# A minibinder for a Dysgonomonas phage virion morphogenesis protein

The binder covers an exposed β-strand and the neighboring helical surfaces of a phage virion morphogenesis protein from Dysgonomonas. All structures and effects described here are computed, with designs judged at their predicted interface, and none is measured.

Target sequence: MANIDRNNQEYIKIFERINSAVAALPARIAVVAVNFSKERFVKKNWIDRSTETWKKTKKKKGSTLVASGRLKRSIRKVTVTPSRVVIGTDVPYARIHNEGGEISGTETVRSFTRRRHRRRAHMRKGKPIKEQTVKSYRVKPFSRKYKRKFIKRQFIGQSQELNNQIDKLIKSELDKAIKGLK

Starting binder, 71 residues: MVIVFRKDGRLELYFPATRELQEELQRMKRVAERGDLSEDERERIKRALKRFIRRFIRRLRRFARRVEEEE

The predicted pose of the binder on its target:
């Protein structure tokens, strides 16, 4: 009797450890997913089935959001429940940095005063024109088109490597929970 | 588990409905709580629990993509 009751308590403890491990998985997976995305900024790469290094920029000053680390730091756990984990960032332009592409539009340039300046020597209608000082003048409002290109800096999305890391986590946590069952 | 990359740029992970598996785990726990198990019954519970763990891991590792980016 007493030995039987004691042995049953060991199984009950194992059941409880498994329940606890399963209950903790969403939070632990959320940590793995957030860290996976942040690591892309450290390594400057995306990893799905293979590693894809982010393209380098030739500009001396990089993108403010990516270069400053603001986008990396903004990646967070948005929702963590027993059935659902959501991660991401609310920083503006995060999506275009992740996917790459162009944005374009039309802007109105307000009236401004162009200050006195020097105009370089140049050719006009076949005649050479010497460098000259141009008087200050008022520029009327005008509209102009603009286009801004974004290099793809993928840090979030579906990834076989992330799946592998989550699989490892699940196995590790459940193996710990059943320790002693063998 | 289902992993969806949303149009708003967020990554969403759904844990599959594990209610059947959780109910099975609770049934096994209730049997163990009886306190009158024979050695043969304990071995059957051990085997069932190992099988349950393998099935549960397999279910969590399954990934099905929804095609959210077709427009």
């Amino acid at each position: 009797m007493a030995n039987i009751d004691r042995n049953n308590q060991e199984y009950i403890k194992i059941f409880e450890r498994i329940n606890s491990a399963v209950a903790a998985l969403p939070a632990r997976i959320a940590v793995v997913a957030v860290n996976f995305s942040k690591e892309r900024f450290v390594k400057k790469n995306w990893i799905d089935r293979s590693t894809e290094t982010w393209k380098k920029t030739k500009k001396k000053k990089g993108s403010t959001l990516v270069a400053s680390g603001r986008l990396k730091r903004s990646i967070r756990k948005v929702t963590v429940t027993p059935s659902r984990v959501v991660i991401g960032t609310d920083v503006p332009y995060a999506r275009i940095h992740n996917e790459g592409g162009e944005i374009s539009g039309t802007e109105t340039v307000r009236s401004f005063t162009r200050r006195r300046h020097r105009r370089r020597a140049h050719m006009r209608k076949g005649k050479p024109i010497k460098e000259q000082t141009v008087k200050s003048y008022r520029v009327k409002p005008f509209s102009r088109k603009y286009k801004r290109k974004f290099i793809k800096r993928q840090f979030i999305g579906q990834s076989q490597e992330l799946n592998n890391q989550i699989d490892k986590l699940i196995k590790s946590e459940l193996d710990k929970a059943i320790k002693g069952l063998k | 588990m289902v992993i969806v990359f949303r149009k708003d740029g967020r990554l969403e992970l759904y844990f599959p409905a594990t209610r059947e598996l959780q109910e099975e785990l609770q049934r096994m726990k209730r049997v163990a709580e009886r306190g009158d198990l024979s050695e043969d019954e304990r071995e059957r519970i051990k085997r069932a629990l190992k099988r349950f763990i393998r099935r549960f891991i397999r279910r969590l590792r399954r990934f099905a993509r929804r095609v959210e980016e077709e427009e």

The binder's second strand pairs with target S83 to I87, while its first and third strands lie near target I156 to I166. Its two helices cover the target's N-terminal helix, around F15 and I18, and its C-terminal helix, from D167 to I178. Each design is made from the running best and compared with it. All changes are in the binder.

## The paired strand and the first helix

Design 1 changes E to P at position 12 and L to F at position 60, and comes out far behind in the prediction. In the binder's second strand, E12 forms a salt bridge with target R84 and lies against V86, whereas proline keeps only the V86 contact. Position 60, in the second helix, meets target I170 with either side chain. The lost charge pair and proline's poor fit in a β-strand are plausible causes, although the phenylalanine may contribute.

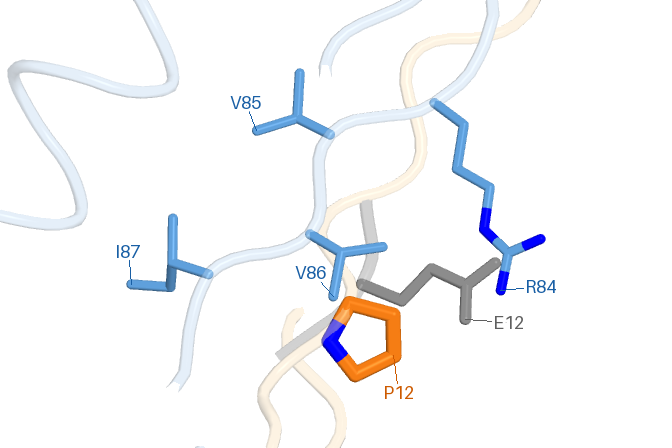
E to P at position 12 beside target R84 to I87, with the old side chain gray, the new one orange and target residues blue. These views use one predicted model apiece and draw its polar contacts as dashes; some don't hold up in repeat predictions, and the text doesn't count them.

Design 2, with A to V at position 32 and E to Q at position 71, ranks higher. Valine, in the first helix, keeps alanine's backbone hydrogen bond to target N8 and adds side-chain contact with target N8 and F15. Position 71 has no lasting contact either way, so fuller nonpolar packing at 32 is the likelier explanation. Both changes are carried forward into the running best.

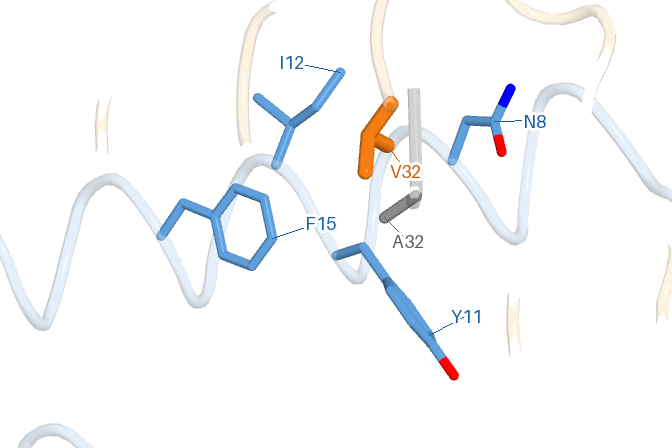
A to V at position 32, with target N8, Y11, I12 and F15.

Design 3 changes L to I at position 11 and V to M at position 67, and is strongly disfavored by the calculation. Binder L11 makes a backbone hydrogen bond with target I87 and rests against I87, I156 and G157. With isoleucine, the binder shifts, that bond disappears, and the side chain meets target N98 and I156. Loop position 67 gives up only a glancing contact with target Q158. Branching close to the backbone may fit poorly at 11, even with hydrophobicity preserved.

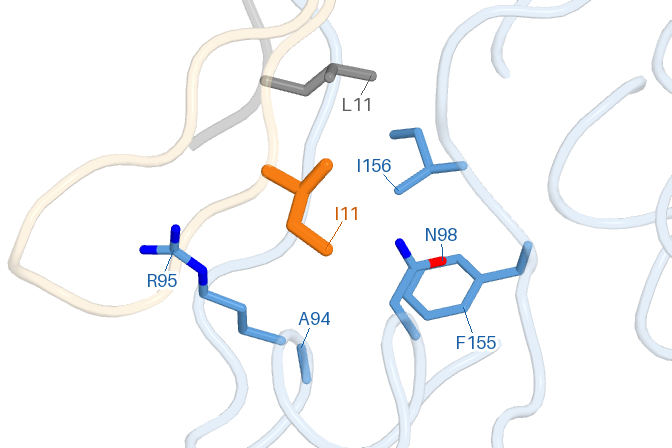
L to I at position 11, with the old binder laid onto the new pose near target R95, N98 and I156.

## The helices and the target's C-terminal region

Design 4 combines Q to L at position 22 with I to R at position 57, and predicted binding is weaker. Position 22, in the first helix, touches target V22 before and after. In the second helix, I57 lies against target L174; arginine instead forms a salt bridge with target D167 but also approaches the positive K171. Trading a hydrophobic contact for mixed electrostatics probably accounts for the decline. Neither change is kept.

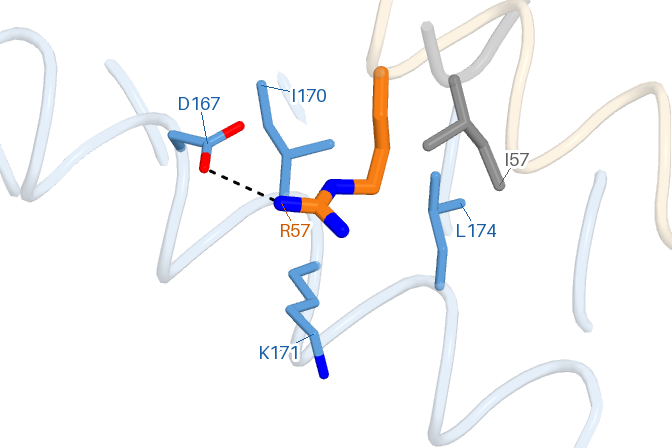
I to R at position 57, with target D167, I170, K171 and L174.

Design 5, with E to I at position 33 and K to Q at position 50, ranks much lower. Position 33, in the first helix, stays against target I12. In the second helix, K50 contacts target L181 and K182 and donates a hydrogen bond to the K182 backbone, while glutamine holds neither residue. Losing hold of the target's tail may matter, but an effect of the isoleucine cannot be excluded.

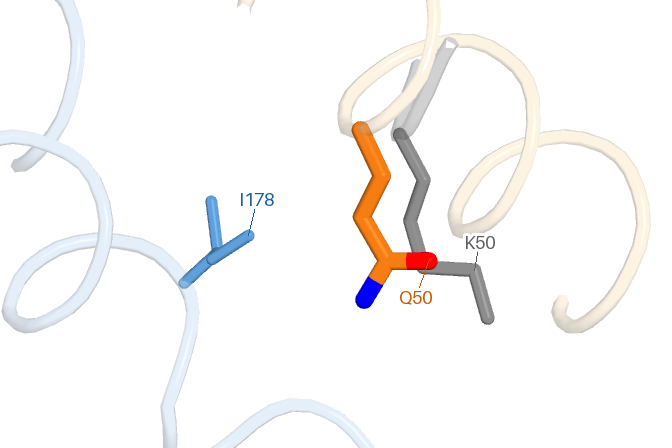
K to Q at position 50, with the old binder laid onto the new pose near target I178.

Design 6 changes K to Y at position 46 and F to K at position 63, a pair predicted to be very harmful. Tyrosine, in the second helix, keeps lysine's contacts with target Y11 and K182 and adds L181 and a hydrogen bond to the K182 backbone. However, binder K50 loses its packing with that tail. In the third strand, F63 covers target N163, I166 and D167, all of which lysine abandons. The missing ring and the displaced K50 contacts could both contribute.

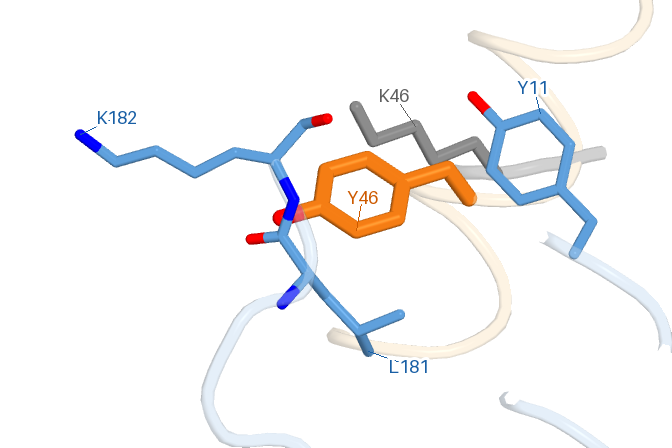
K to Y at position 46, with target Y11, L181 and K182.

## The binder's strands

Design 7, with E to Y at position 12 and E to D at position 33, comes out behind in the prediction. Tyrosine retains the contact with target V86 but loses both packing and the salt bridge with R84. Aspartate at 33 still reaches target I12. As with proline, the result suggests that position 12 benefits from a negative charge.

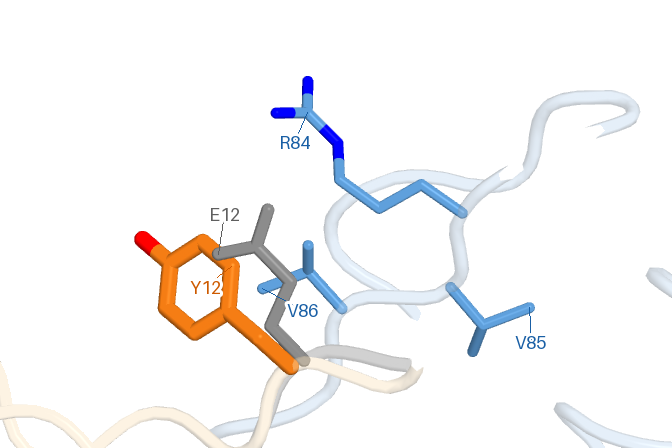
E to Y at position 12, with target R84, V85 and V86.

Design 8 changes L to G at position 11 and F to S at position 63, and predicted binding is much weaker. Glycine preserves the backbone hydrogen bond to target I87 but has no side chain to fill the space beside I87, I156 and G157. Serine loses the contacts with target N163, I166 and D167, and the binder shifts. Backbone pairing alone appears insufficient when both hydrophobic side chains are removed.

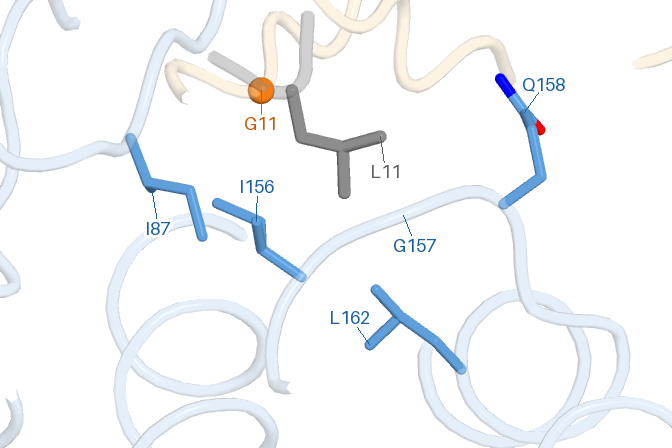
L to G at position 11, with target I87, I156, G157, Q158 and L162.

Design 9 pairs F to S at position 63 with R to Q at position 65, and is disfavored by the calculation. Serine again leaves the patch around target I166 uncovered. Also in the third strand, glutamine loses arginine's salt bridge with target D48 and its contact with Q158. The decline is smaller than in design 8, which suggests that glycine at 11 adds a cost of its own there.

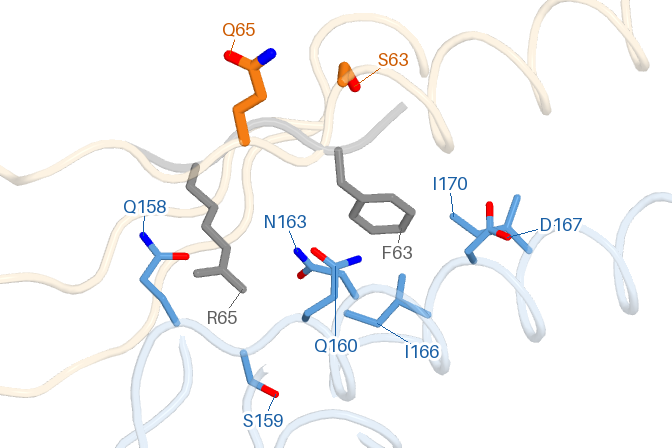
R to Q at position 65 and F to S at position 63, with target Q158, N163, I166 and D167.

Design 10, with E to A at position 12 and L to I at position 37, ranks lower. Alanine only grazes target V85 and V86 and cannot pair with R84. Loop position 37 goes from no lasting contact to a faint one with target N8. Proline, tyrosine and alanine at 12 all remove the same salt bridge, making it a likely shared cause, though each comes with another change.

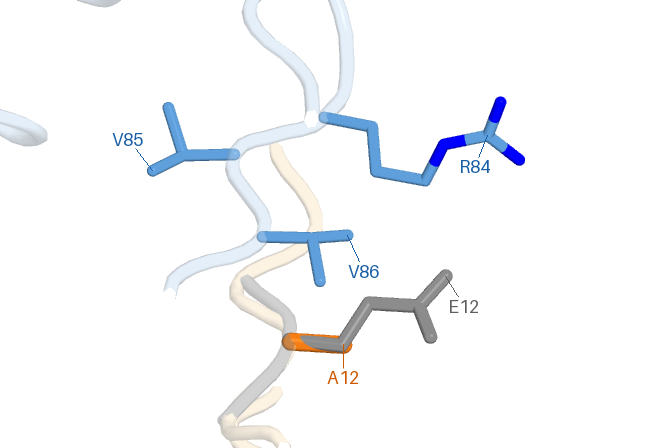
E to A at position 12, with target R84, V85 and V86.

Design 11 changes Y to L at position 14 and R to E at position 66, and is predicted to be harmful. Leucine, in the second strand, still lies against target R84, but lacks an aromatic face to offer the arginine. In the third strand, the backbone hydrogen bond from position 66 to target Q158 disappears. Either loss could explain the result, and the running best remains design 2.

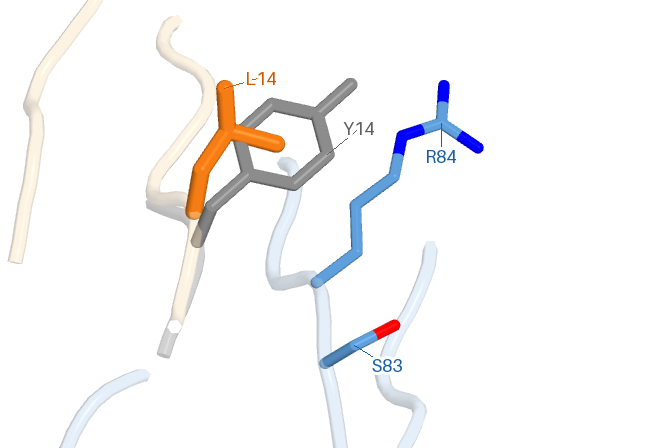
Y to L at position 14, with target S83 and R84.

## The helical face of the interface

Design 12, with L to F at position 25 and G to L at position 35, falls far behind in the prediction. In the running best, L25 of the first helix sits against target I18, and loop residue G35 brushes target N8. The new design cannot be placed reliably on the target, so contacts offer no explanation. Crowding by the ring or strain in the loop is possible.

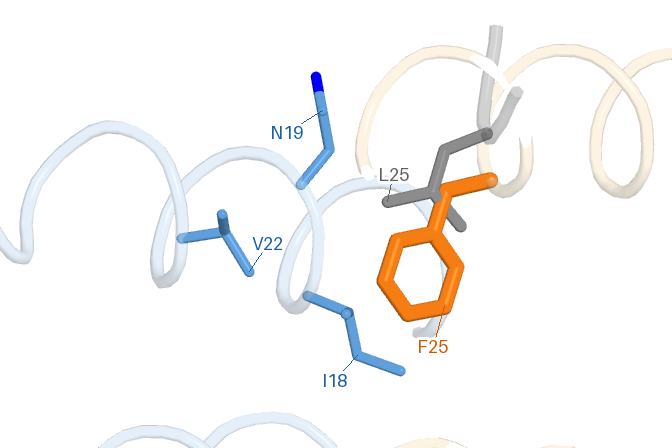
L to F at position 25, with target I18, N19 and V22.

Design 13 changes L to F at position 21, G to N at position 35, R to L at position 42 and K to F at position 50, and is favored by the calculation. In the first helix, F21 keeps leucine's contact with target V22 and extends to I18. Position 35 still only brushes target N8. In the second helix, position 42 moves from target Y11 to N7, and F50 gives up the bond and contact with target K182 while keeping L181.

Added nonpolar coverage may explain the gain, though no single change can be credited. Unlike glutamine, phenylalanine at 50 stays on L181, suggesting that this contact matters more than the hydrogen bond. All four changes enter the running best.

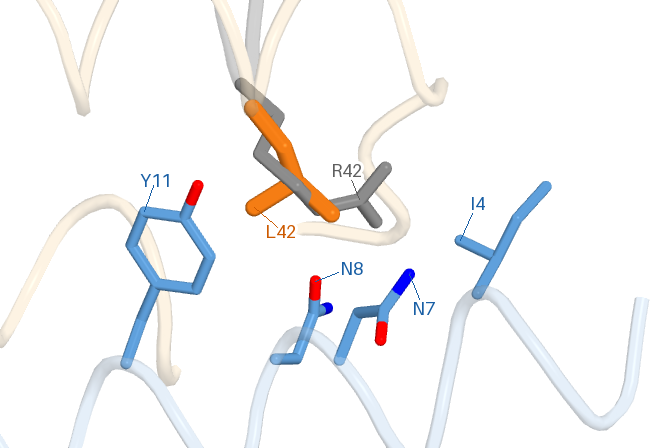
R to L at position 42, with target I4, N7, N8 and Y11.

Design 14, with R to L at position 19 and Q to L at position 22, comes out ahead in the prediction. Both lie in the first helix. Position 19, previously free of the target, now lightly touches target P82 and S83, and L22 extends beyond target V22 to N19 and A23. Broader packing is a plausible cause. Leucine at 22 also appears in design 4, which points to arginine at 57 as the liability there, although the backgrounds differ. Both leucines are carried forward.

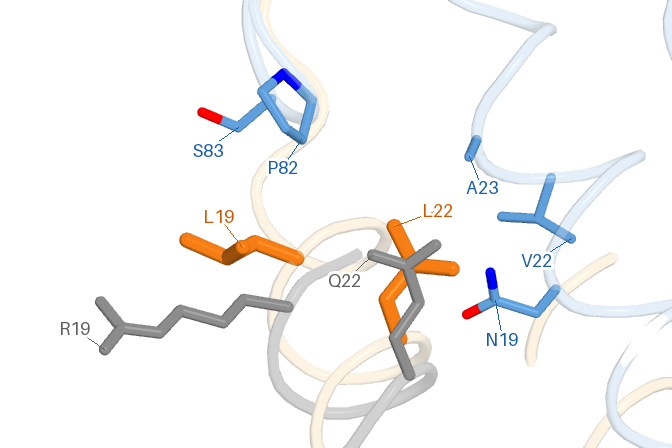
Q to L at position 22 and R to L at position 19, with target N19, V22, A23, P82 and S83.

Design 15 changes R to T at position 61 and R to Q at position 65, and is predicted to be harmless, ranking about level. Threonine, in the second helix, keeps contact with target D167 and I170 but loses the D167 salt bridge and the K171 contact. Glutamine stays against target Q158, losing the D48 salt bridge along with an unfavorable approach to target R49. Both arginines sit near positive as well as negative charge, so their net contribution may be small. This also makes F63 the likelier loss in design 9. Neither change is kept.

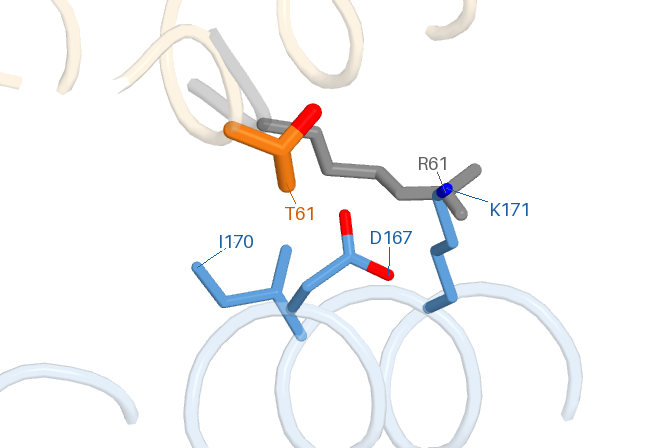
R to T at position 61, with target D167, I170 and K171.

## What the target favors

The overall best is design 14, which ranks far above the start and has a confidently predicted interface. It carries L19, F21, L22, V32, N35, L42, F50 and Q71.

Final sequence: MVIVFRKDGRLELYFPATLEFLEELQRMKRVVERNDLSEDELERIKRALFRFIRRFIRRLRRFARRVEEEQ

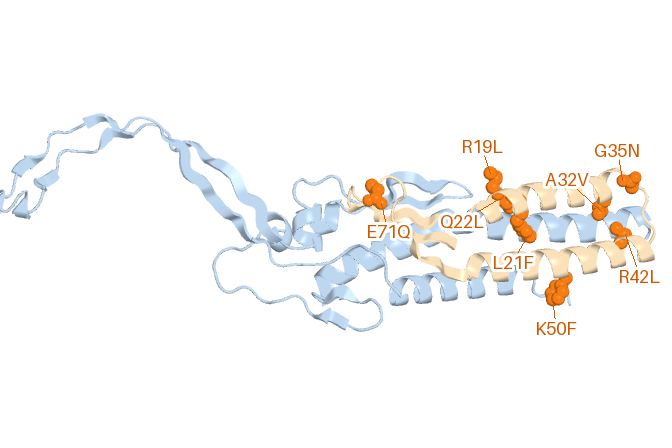
The final complex, with the target pale blue, the binder pale orange and side chains that differ from the start as orange spheres.

Because every design combines changes, preferences at single positions are inferences. The predictions favor a binder strand paired with target S83 to I87, with leucine at 11 beside target I87 and I156, and glutamate at 12 facing target R84. They also favor a large hydrophobic residue at 63 over target I166.

On the helices, the calculation prefers nonpolar side chains at binder 21, 22 and 32, covering target F15, I18 and V22. It also favors isoleucine at 57 against target L174 and a side chain at 50 that holds target L181. The salt bridges from binder 61 and 65 appear dispensable.

The predictions argue against isoleucine or glycine at 11, loss of the acid at 12, arginine at 57 near target K171, and serine or lysine at 63. They also disfavor phenylalanine at 25 combined with leucine at 35, and leucine at 14 combined with glutamate at 66.